# Designing a minibinder for an antibiotic biosynthesis monooxygenase

The target was an antibiotic biosynthesis monooxygenase from Solirubrobacterales, or possibly one domain of it.

Target sequence: MSVRTAVTMTLDKDDLDEVVGIFTTFIKDVQEKDYGVLTYHYFVDDGDRPVIHVFEEYESSKAHLDHFANIDMQAVARLMELVTLSEPHYYGEPSVDEQELLKGFGNVHYHRPLISIEEPATR

Starting binder sequence: SEELERLKKEAERLYDEIREKYPEDSPEFKLASRQFHNNYDAALKIKSPAFFKILIYILKQYLA

A model of the two together, with the target as the first chain:
């Protein structure tokens, strides 16, 4: 069962170029070695104070945990000096291991599946 | 904090177990050592329980 996360980041616009550089390294690492990541998208709002929306999708709870094991935590530490994170949102059925790890990020909002399409429409 | 110190000590204990389990010249130990030192330094810098919990998860994979 795939799982999804969402978080927003706020930052000083003078730091945006450095933050995008960090995101570029994350995307490169995910594409090279992080095979269970299905989507890994960064979006930015227009405005005087940038807000970045981050959406991630993993093929499984294990893939989600493996992403944490693969990420460059030195780069994450620098990112955390530059941005303020919202409380994260989790969509899916969290494993016990996921819940235990995510407690370290503070208050996580869990949303279990309600109803969805099974597959995209074919043409 | 007490939680941070506890998690730090747990990570150190797990790393000691890895040193006992794997030969020093093994590819497993070389990878584990690199991951430990890089992530331990980051965890100390940010002083976040999440960083130590991630490190603990990583180290436990070597001991499974």
């Amino acid at each position: 069962m795939s799982v999804r996360t969402a978080v927003t980041m706020t930052l000083d616009k003078d730091d945006l170029d450095e933050v995008v550089g960090i995101f570029t390294t994350f995307i490169k690492d995910v594409q090279e070695k992080d095979y269970g990541v299905l989507t890994y998208h960064y979006f930015v709002d227009d405005g005087d104070r940038p807000v970045i929306h981050v959406f991630e999708e993993y093929e499984s709870s294990k893939a989600h945990l493996d992403h944490f094991a693969n990420i460059d935590m030195q780069a994450v530490a620098r990112l955390m000096e530059l941005v303020t994170l919202s409380e994260p949102h989790y969509y899916g059925e969290p494993s016990v291991d996921e819940q235990e790890l995510l407690k370290g990020f503070g208050n996580v909002h869990y949303h279990r599946p309600l109803i969805s399409i099974e597959e995209p429409a074919t043409r | 904090s007490e939680e941070l110190e506890r998690l730090k000590k747990e990570a150190e204990r797990l790393y000691d177990e890895i040193r006992e389990k794997y030969p020093e010249d093994s590819p497993e130990f070389k990878l584990a050592s690199r991951q430990f030192h890089n992530n331990y330094d980051a965890a100390l810098k940010i002083k976040s329980p999440a960083f130590f919990k991630i490190l603990i998860y990583i180290l436990k994979q070597y001991l499974a």

Every structure and every statement about binding here came from computational prediction, and none was measured.

## The face of the binder's third helix

The first design made two mutations in the binder's third helix, A50L and Y57W. A50 had rested against the target's G104 and F105, and Y57 against its L65, A69 and L101. As a variant of the starting baseline, this was predicted to be an equally effective binder. L50 kept the same partners, while W57 traded A69 for the target's D97 and hydrogen-bonded to the L65 backbone. Both sites apparently had room for more bulk, but neither mutation was kept.

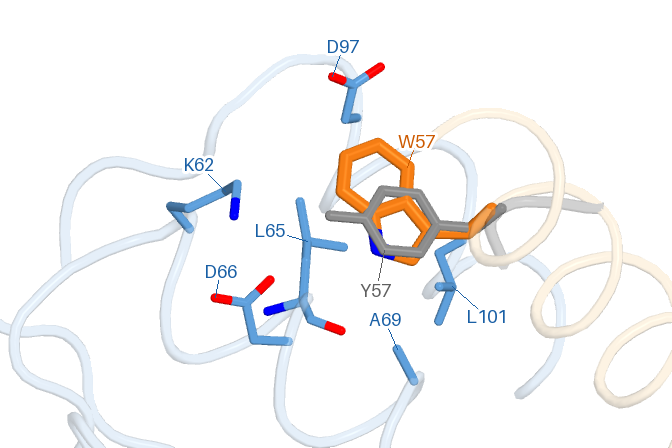
Y57W near the target's L65, A69, D97 and L101, with the old side chain gray, the new one orange and target residues blue. Here and below, any dashes link polar atoms that lie close in one sampled model; the text follows the consensus of the predictions, so the two can differ.

Next, A50G was paired with I54K, replacing an isoleucine that lay among the target's F68, M73, L101 and F105. The variant was predicted to bind far worse. No reliable bound structure emerged. Burying a charge among nonpolar residues is costly, and glycine tends to destabilize helices, so either mutation could have been responsible.

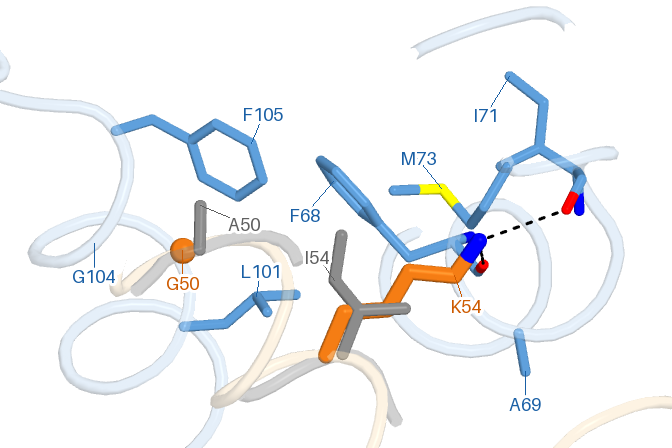
I54K and A50G beside the target's F68, M73, L101, G104 and F105.

A50L returned with N38L, which replaced a second-helix residue that had a backbone hydrogen bond with the target's Q74. Set against the baseline, the variant was an equivalent binder in the prediction. L38 only grazed Q74, and L50 again met G104 and F105, suggesting that the hydrogen bond was dispensable here. The baseline stood.

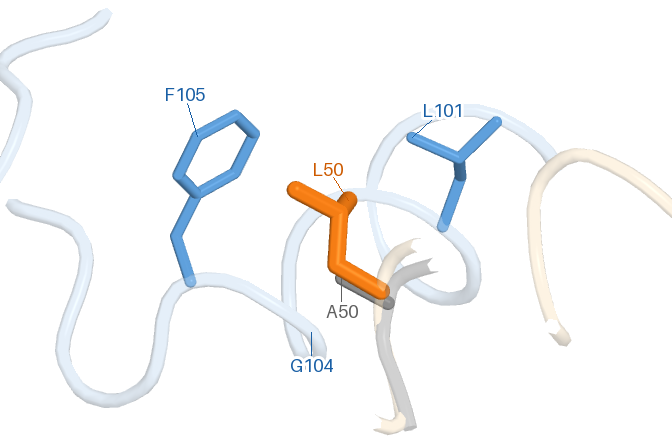
A50L beside the target's L101, G104 and F105.

Q35K, N39Y, A50I and Y57R came together. On the second helix, Q35 had hardly reached the target's A69 and N39 had leaned on its M73, while A50 and Y57 had their original contacts. The design was predicted to be a weaker binder than the baseline. It could not be placed confidently on the target, so contacts offered no explanation.

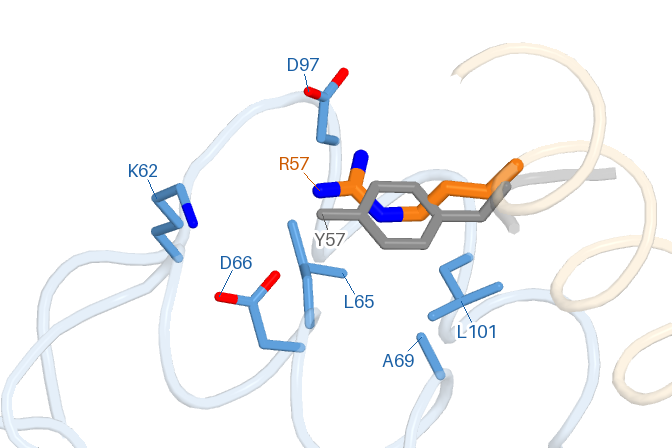
Y57R near the target's K62, L65, D66, A69, D97 and L101.

## Around the target's M73 and E100

F51L and K53R both changed the third helix. F51 had touched the target's M73, V76 and A77. K53 had touched its G104 and engaged E100 through a salt bridge and a backbone hydrogen bond. The variant was predicted to bind far better and became the baseline.

L51 kept the phenylalanine's partners and added M80. R53 preserved both links to E100 while lying along L101 and K103. The binder's I46 also reached the target's E81, and Y57 exchanged A69 for D97. Leucine may have fitted more snugly than a rigid ring, and arginine offers a broad charged group to a carboxylate, but their contributions could not be separated.

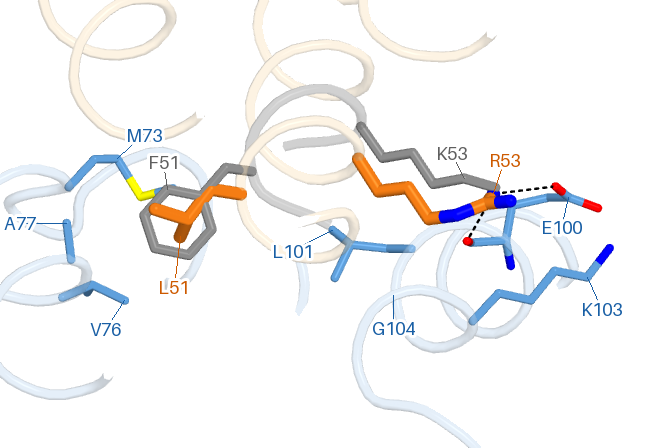
K53R and F51L with the target's M73, V76, A77, E100, L101 and K103.

N39L and A42F altered second-helix residues that touched the target's M73 and Q74, respectively. Against the new baseline, the variant was predicted to be a much weaker binder. No dependable complex was found. A plausible cause was crowding, with a phenyl ring occupying a place that had held only a methyl group.

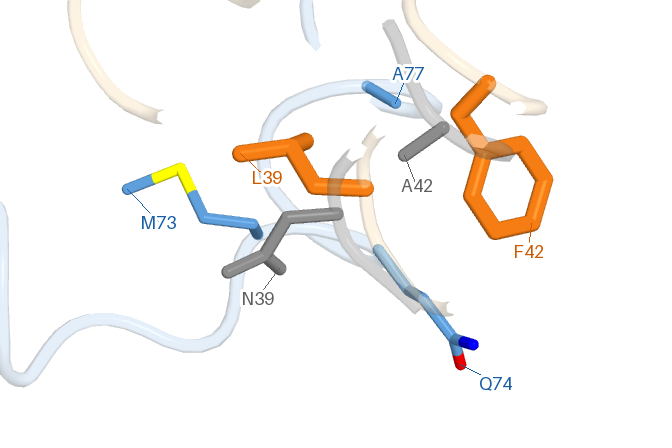
A42F and N39L beside the target's M73, Q74 and A77.

L51F restored the ring at the target's M73, V76, A77 and M80, while R53E replaced the arginine paired with its E100. This variant of the baseline was predicted to be a far weaker binder. F51 retained those neighbors, but E53 touched only L101. Facing the acidic E100 with another acid probably turned attraction into repulsion, although the ring may also have cost something.

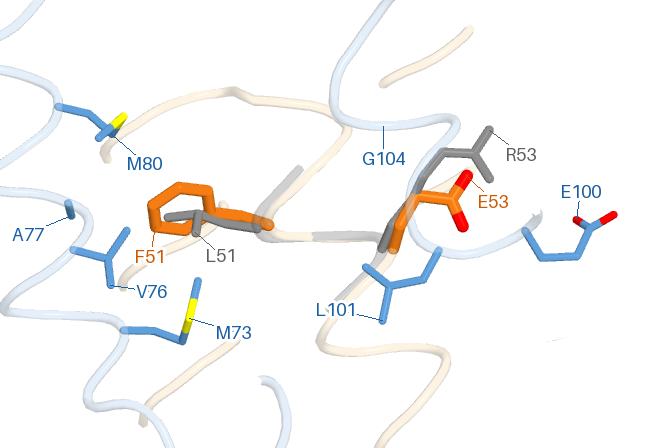
L51F and R53E with the target's M73, V76, A77, M80 and E100.

I46Y was combined with L51I. I46, on the second helix, had touched the target's A77, M80 and E81, sharing A77 and M80 with L51. The variant was predicted to bind much worse. Both new residues lost M80, I51 also lost V76, and the binder's N38 gave up its bond with Q74. The bulky tyrosine may have kept this region from closing against the target.

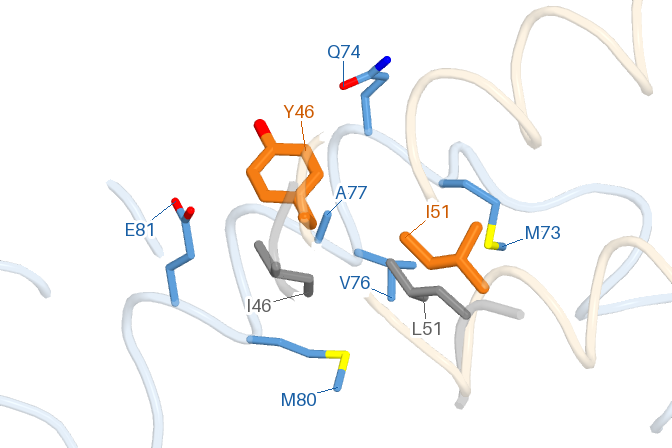
L51I and I46Y near the target's M73, V76, A77, M80 and E81.

## The target's helical surface from F68 to E81

Q35F replaced the glutamine skimming the target's A69, and I54N replaced the isoleucine against its F68, M73 and L101. Set against the baseline, the variant was a far weaker binder by prediction. Its placement was uncertain. Asparagine's amide may have lacked hydrogen-bond partners in that nonpolar patch, though Q35F could have contributed.

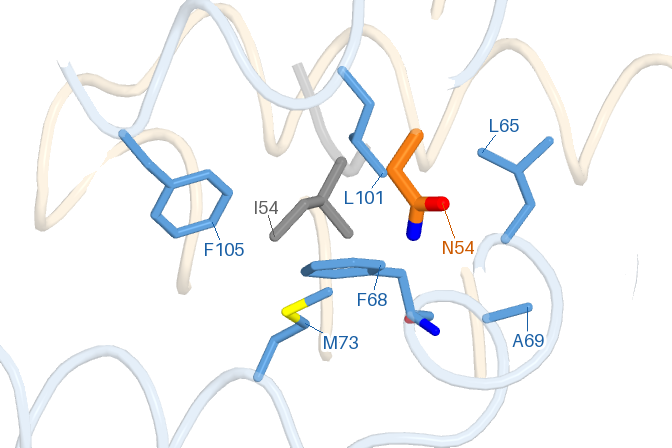
I54N among the target's F68, A69, M73, L101 and F105.

Another design carried R19K, I46V, L51I and K60R. R19 and K60 had made no lasting target contacts, while I46 and L51 covered the surface around the target's A77 and M80. It was predicted to bind as effectively as the baseline, which stayed unchanged. K19 and R60 remained unengaged. V46 lost M80, I51 kept all the leucine's partners, and N38 gained a hydrogen bond to the target's Q74. Isoleucine could thus be accommodated at 51, pointing to the tyrosine as the likelier problem in the I46Y design.

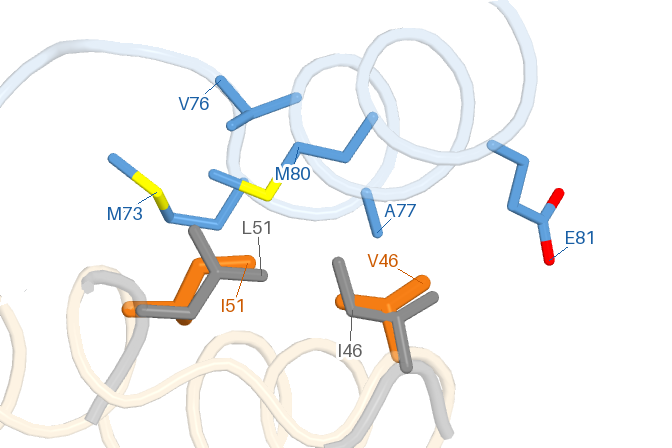
L51I and I46V with the target's M73, V76, A77, M80 and E81.

Q35K was then paired with I54T, again changing the residue at the fringe of the target's A69 and the one against its F68, M73 and L101. The variant was predicted to bind better and became the baseline. K35 hydrogen-bonded to the A69 backbone. T54 held F68 and M73 but lost L101, and L51 lost V76. Lysine's reach may have supplied the gain, while threonine, unlike asparagine or lysine, retained isoleucine's branching and a methyl group. Neither mutation was tested alone.

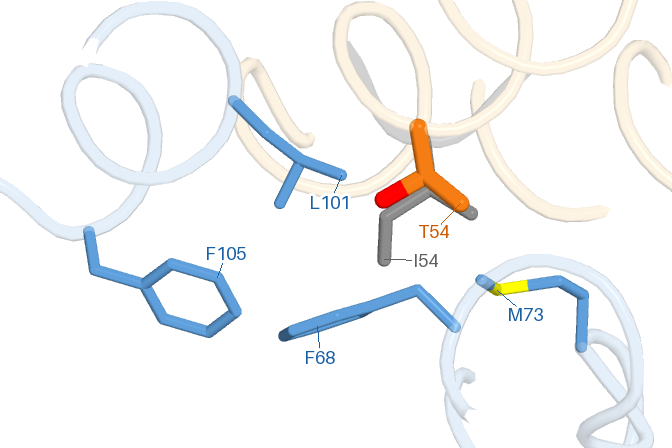
I54T beside the target's F68, M73, L101 and F105.

## The rim of the interface

A42V, A50R, R53L and I58V were introduced together. A42 had touched the target's M73 and Q74, A50 its G104 and F105, and I58 its A69, while R53 was paired with E100. Compared with the baseline, the variant was predicted to be a much weaker binder. L53 touched only K103, V42 lost M73, R50 added M80 and V58 kept A69. Leucine can form neither a salt bridge nor a side-chain hydrogen bond, making the loss of E100 a likely contributor.

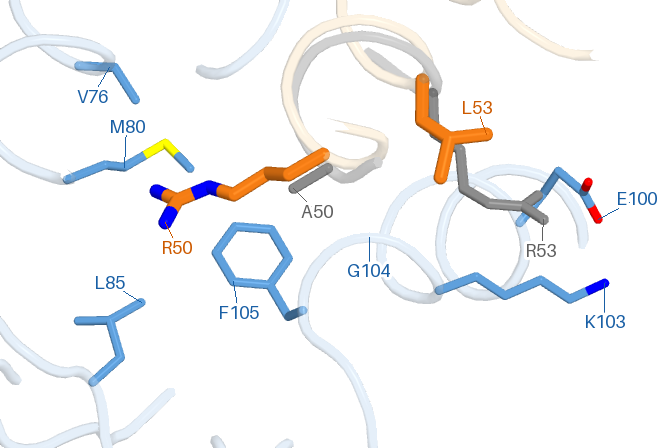
R53L and A50R near the target's M80, E100, K103, G104 and F105.

I46M and Y57H replaced the isoleucine against the target's A77, M80 and E81 and the tyrosine against its L65, D97 and L101. As a variant of the baseline, this was a far weaker predicted binder. M46 kept the same neighbors. H57 exchanged D97 for A69 and hydrogen-bonded to the L65 backbone, while the binder's A42 lost M73. The contacts did not readily explain so large a drop, though histidine offers less nonpolar surface than tyrosine or tryptophan.

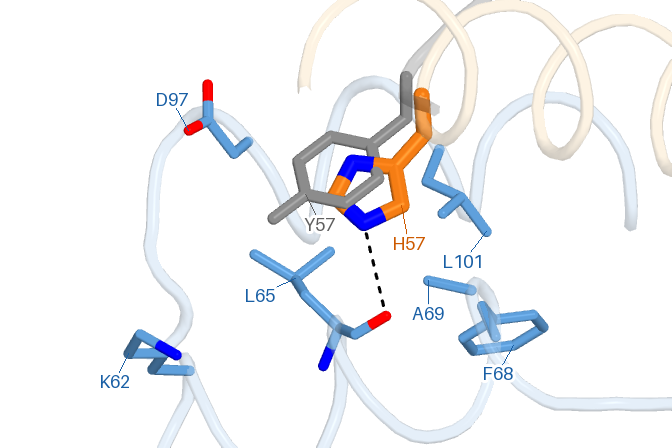
Y57H with the target's L65, F68, A69, D97 and L101.

## Where the binder's second and third helices meet

K45R, I46V, A50L and L51I surrounded the loop between these helices. K45 had been only marginally in contact with the target's E81, and I46 had touched its A77, M80 and E81. A50 had sat against G104 and F105, and L51 against M73 and A77. The variant was predicted to bind better, and all four mutations entered the baseline.

R45 formed a salt bridge with E81 and hydrogen-bonded to both the side chain and backbone of Q74. V46 gave up M80, but the binder's S48, L50 and I51 all reached it, and L50 also met F68. The other three mutations had appeared in neutral designs, which made R45 an appealing explanation, but tighter shared packing around M80 was also plausible.

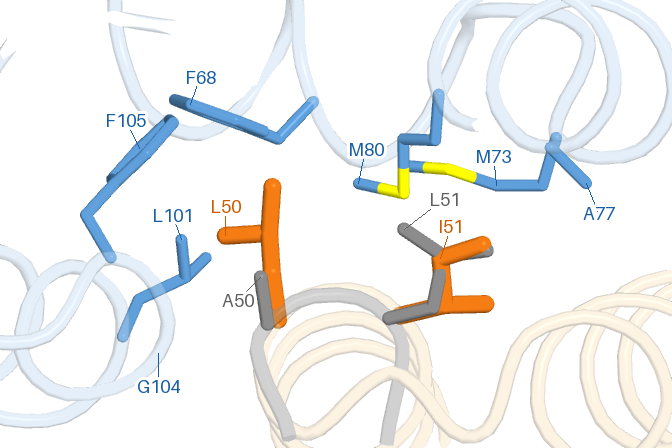
L51I and A50L among the target's F68, M73, A77, M80, G104 and F105.

The next design carried N38Q, L50N, I51F and R53H. N38 had bonded with the target's Q74, L50 and I51 had flanked its M80, and R53 had paired with its E100. Set against the baseline, the variant was predicted to be a far weaker binder. Q38 kept its bond and F51 added V76. N50 gained a backbone hydrogen bond with G104 but lost F68 and M80. H53 retained the bond to the E100 backbone without the salt bridge, as might be expected of a mostly uncharged residue. Hydrogen bonds apparently could not make up for lost charge pairing and nonpolar contact.

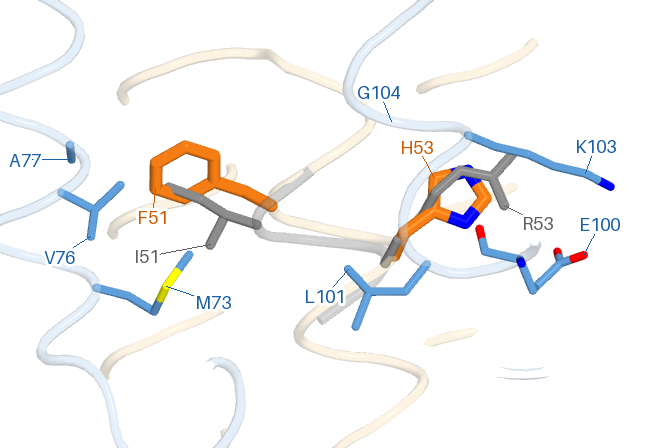
R53H and I51F with the target's M73, V76, A77, E100, L101 and K103.

K35N and R45L removed the lysine bonded to the backbone of the target's A69 and the arginine linking its Q74 and E81. This variant of the baseline was predicted to be a much weaker binder. Neither replacement held a stable target contact, and I51 lost M80. Asparagine was probably too short, and leucine lacked the necessary polar groups, suggesting that at least one of the long basic residues mattered.

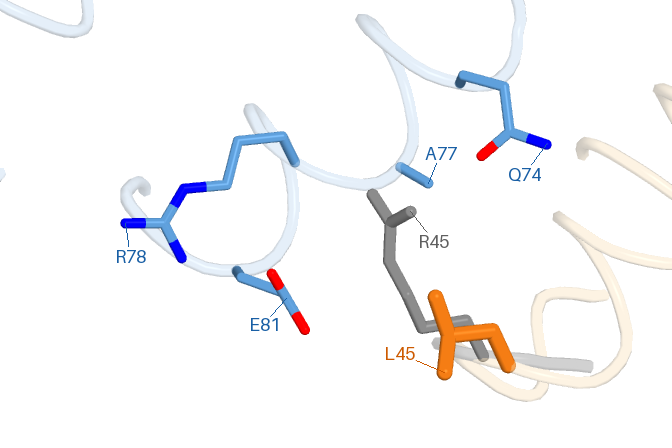
R45L beside the target's Q74, A77, R78 and E81.

## The nonpolar center and its neighbors

I51F and I58L changed isoleucines that touched the target's M73, A77 and M80, and its A69, respectively. The variant was predicted to bind far worse. L58 kept A69 and F51 added V76, but nearby, R45 lost the Q74 backbone, V46 lost E81 and S48 lost M80. The last two losses had also accompanied the previous I51F design, so the ring may have pushed this end of the binder outward.

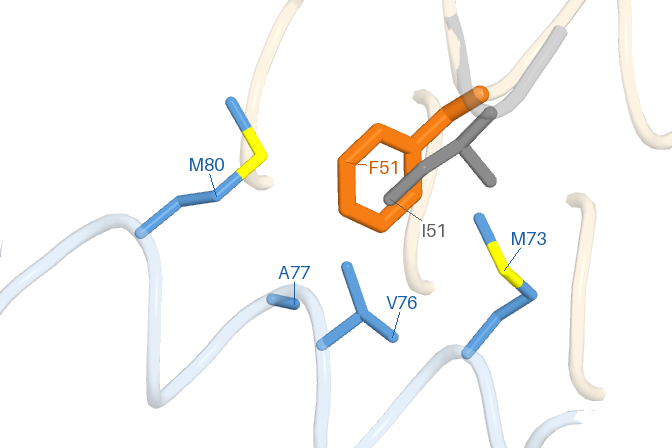
I51F against the target's M73, V76, A77 and M80.

N39D and I51L changed two of the residues touching the target's M73. Against the baseline, the variant was an equivalent binder in the prediction and was not adopted. D39 kept M73 and L51 added V76, while the binder's D41 gained a hydrogen bond to Q74 and L50 lost M80. Leucine and isoleucine seemed largely interchangeable at 51, and position 39 appeared to tolerate an acid of asparagine's size.

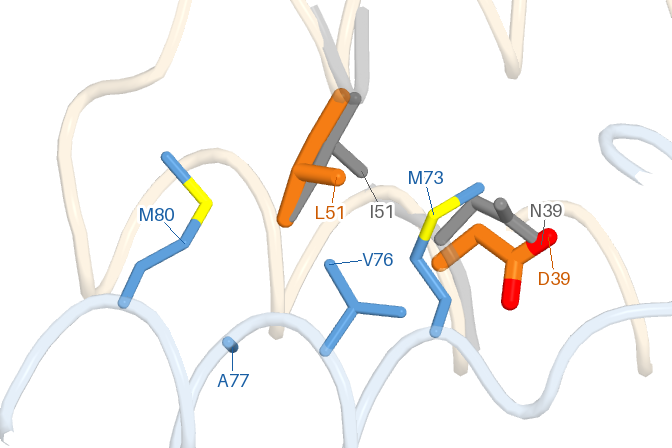
I51L and N39D near the target's M73, V76, A77 and M80.

A42K, I51L, T54I and Y57L were combined. A42, I51 and T54 had all touched the target's M73, and Y57 had spanned its L65, D97 and L101. The design was predicted to be a far weaker binder than the baseline. The binder shifted, and K35, N38 and R45 lost their backbone hydrogen bonds with the target. K42 only brushed A77, L51 touched just M73 and V76, and I54 kept F68 and M73. L57 left D97 and L101 for F68 and A69. Since L51 and I54 had been tolerated before, crowding at 42 or losing the ring at 57 seemed the likelier cause.

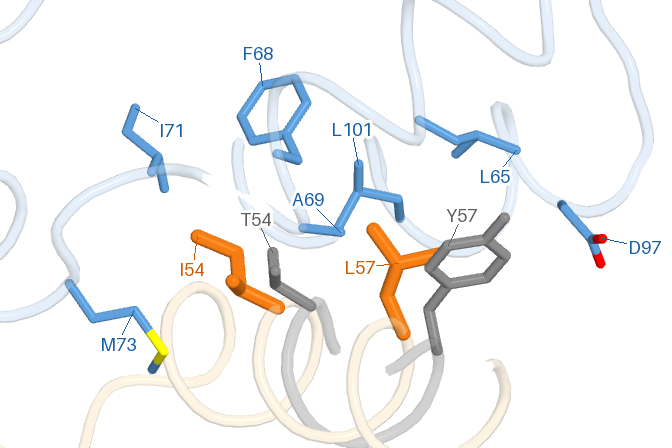
Y57L and T54I among the target's L65, F68, A69, M73, D97 and L101.

## What the predictions favored

The best design carried Q35K, K45R, I46V, A50L, L51I, K53R and I54T, and was predicted to bind far better than the start, with a confidently modeled interface.

Final binder sequence: SEELERLKKEAERLYDEIREKYPEDSPEFKLASRKFHNNYDAALRVKSPLIFRTLIYILKQYLA

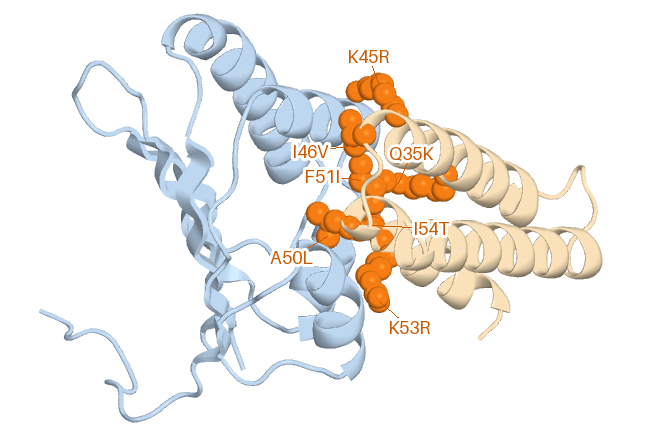
The final complex, with the target pale blue, the binder pale orange and side chains that differ from the start shown as orange spheres.

At the center, the predictions favored medium-sized aliphatic residues around the target's F68, M73, A77 and M80: leucine or isoleucine at binder position 51, leucine at 50, and valine or isoleucine at 46. Position 54 suited threonine or isoleucine, position 42 did best as alanine, and position 57 accepted tyrosine or tryptophan against the target's L65 and L101.

Around that center, they favored long basic side chains: arginine at 53 for the target's E100, arginine at 45 for its Q74 and E81, and lysine at 35 for its A69 backbone.

Mutations always came in groups, so the cautions are inferences. The predictions argued against enlarging 42, placing aromatic rings at 46 or 51, putting lysine or asparagine at 54, replacing the large ring at 57 with a smaller or nonaromatic side chain, and removing the positive charge at 53.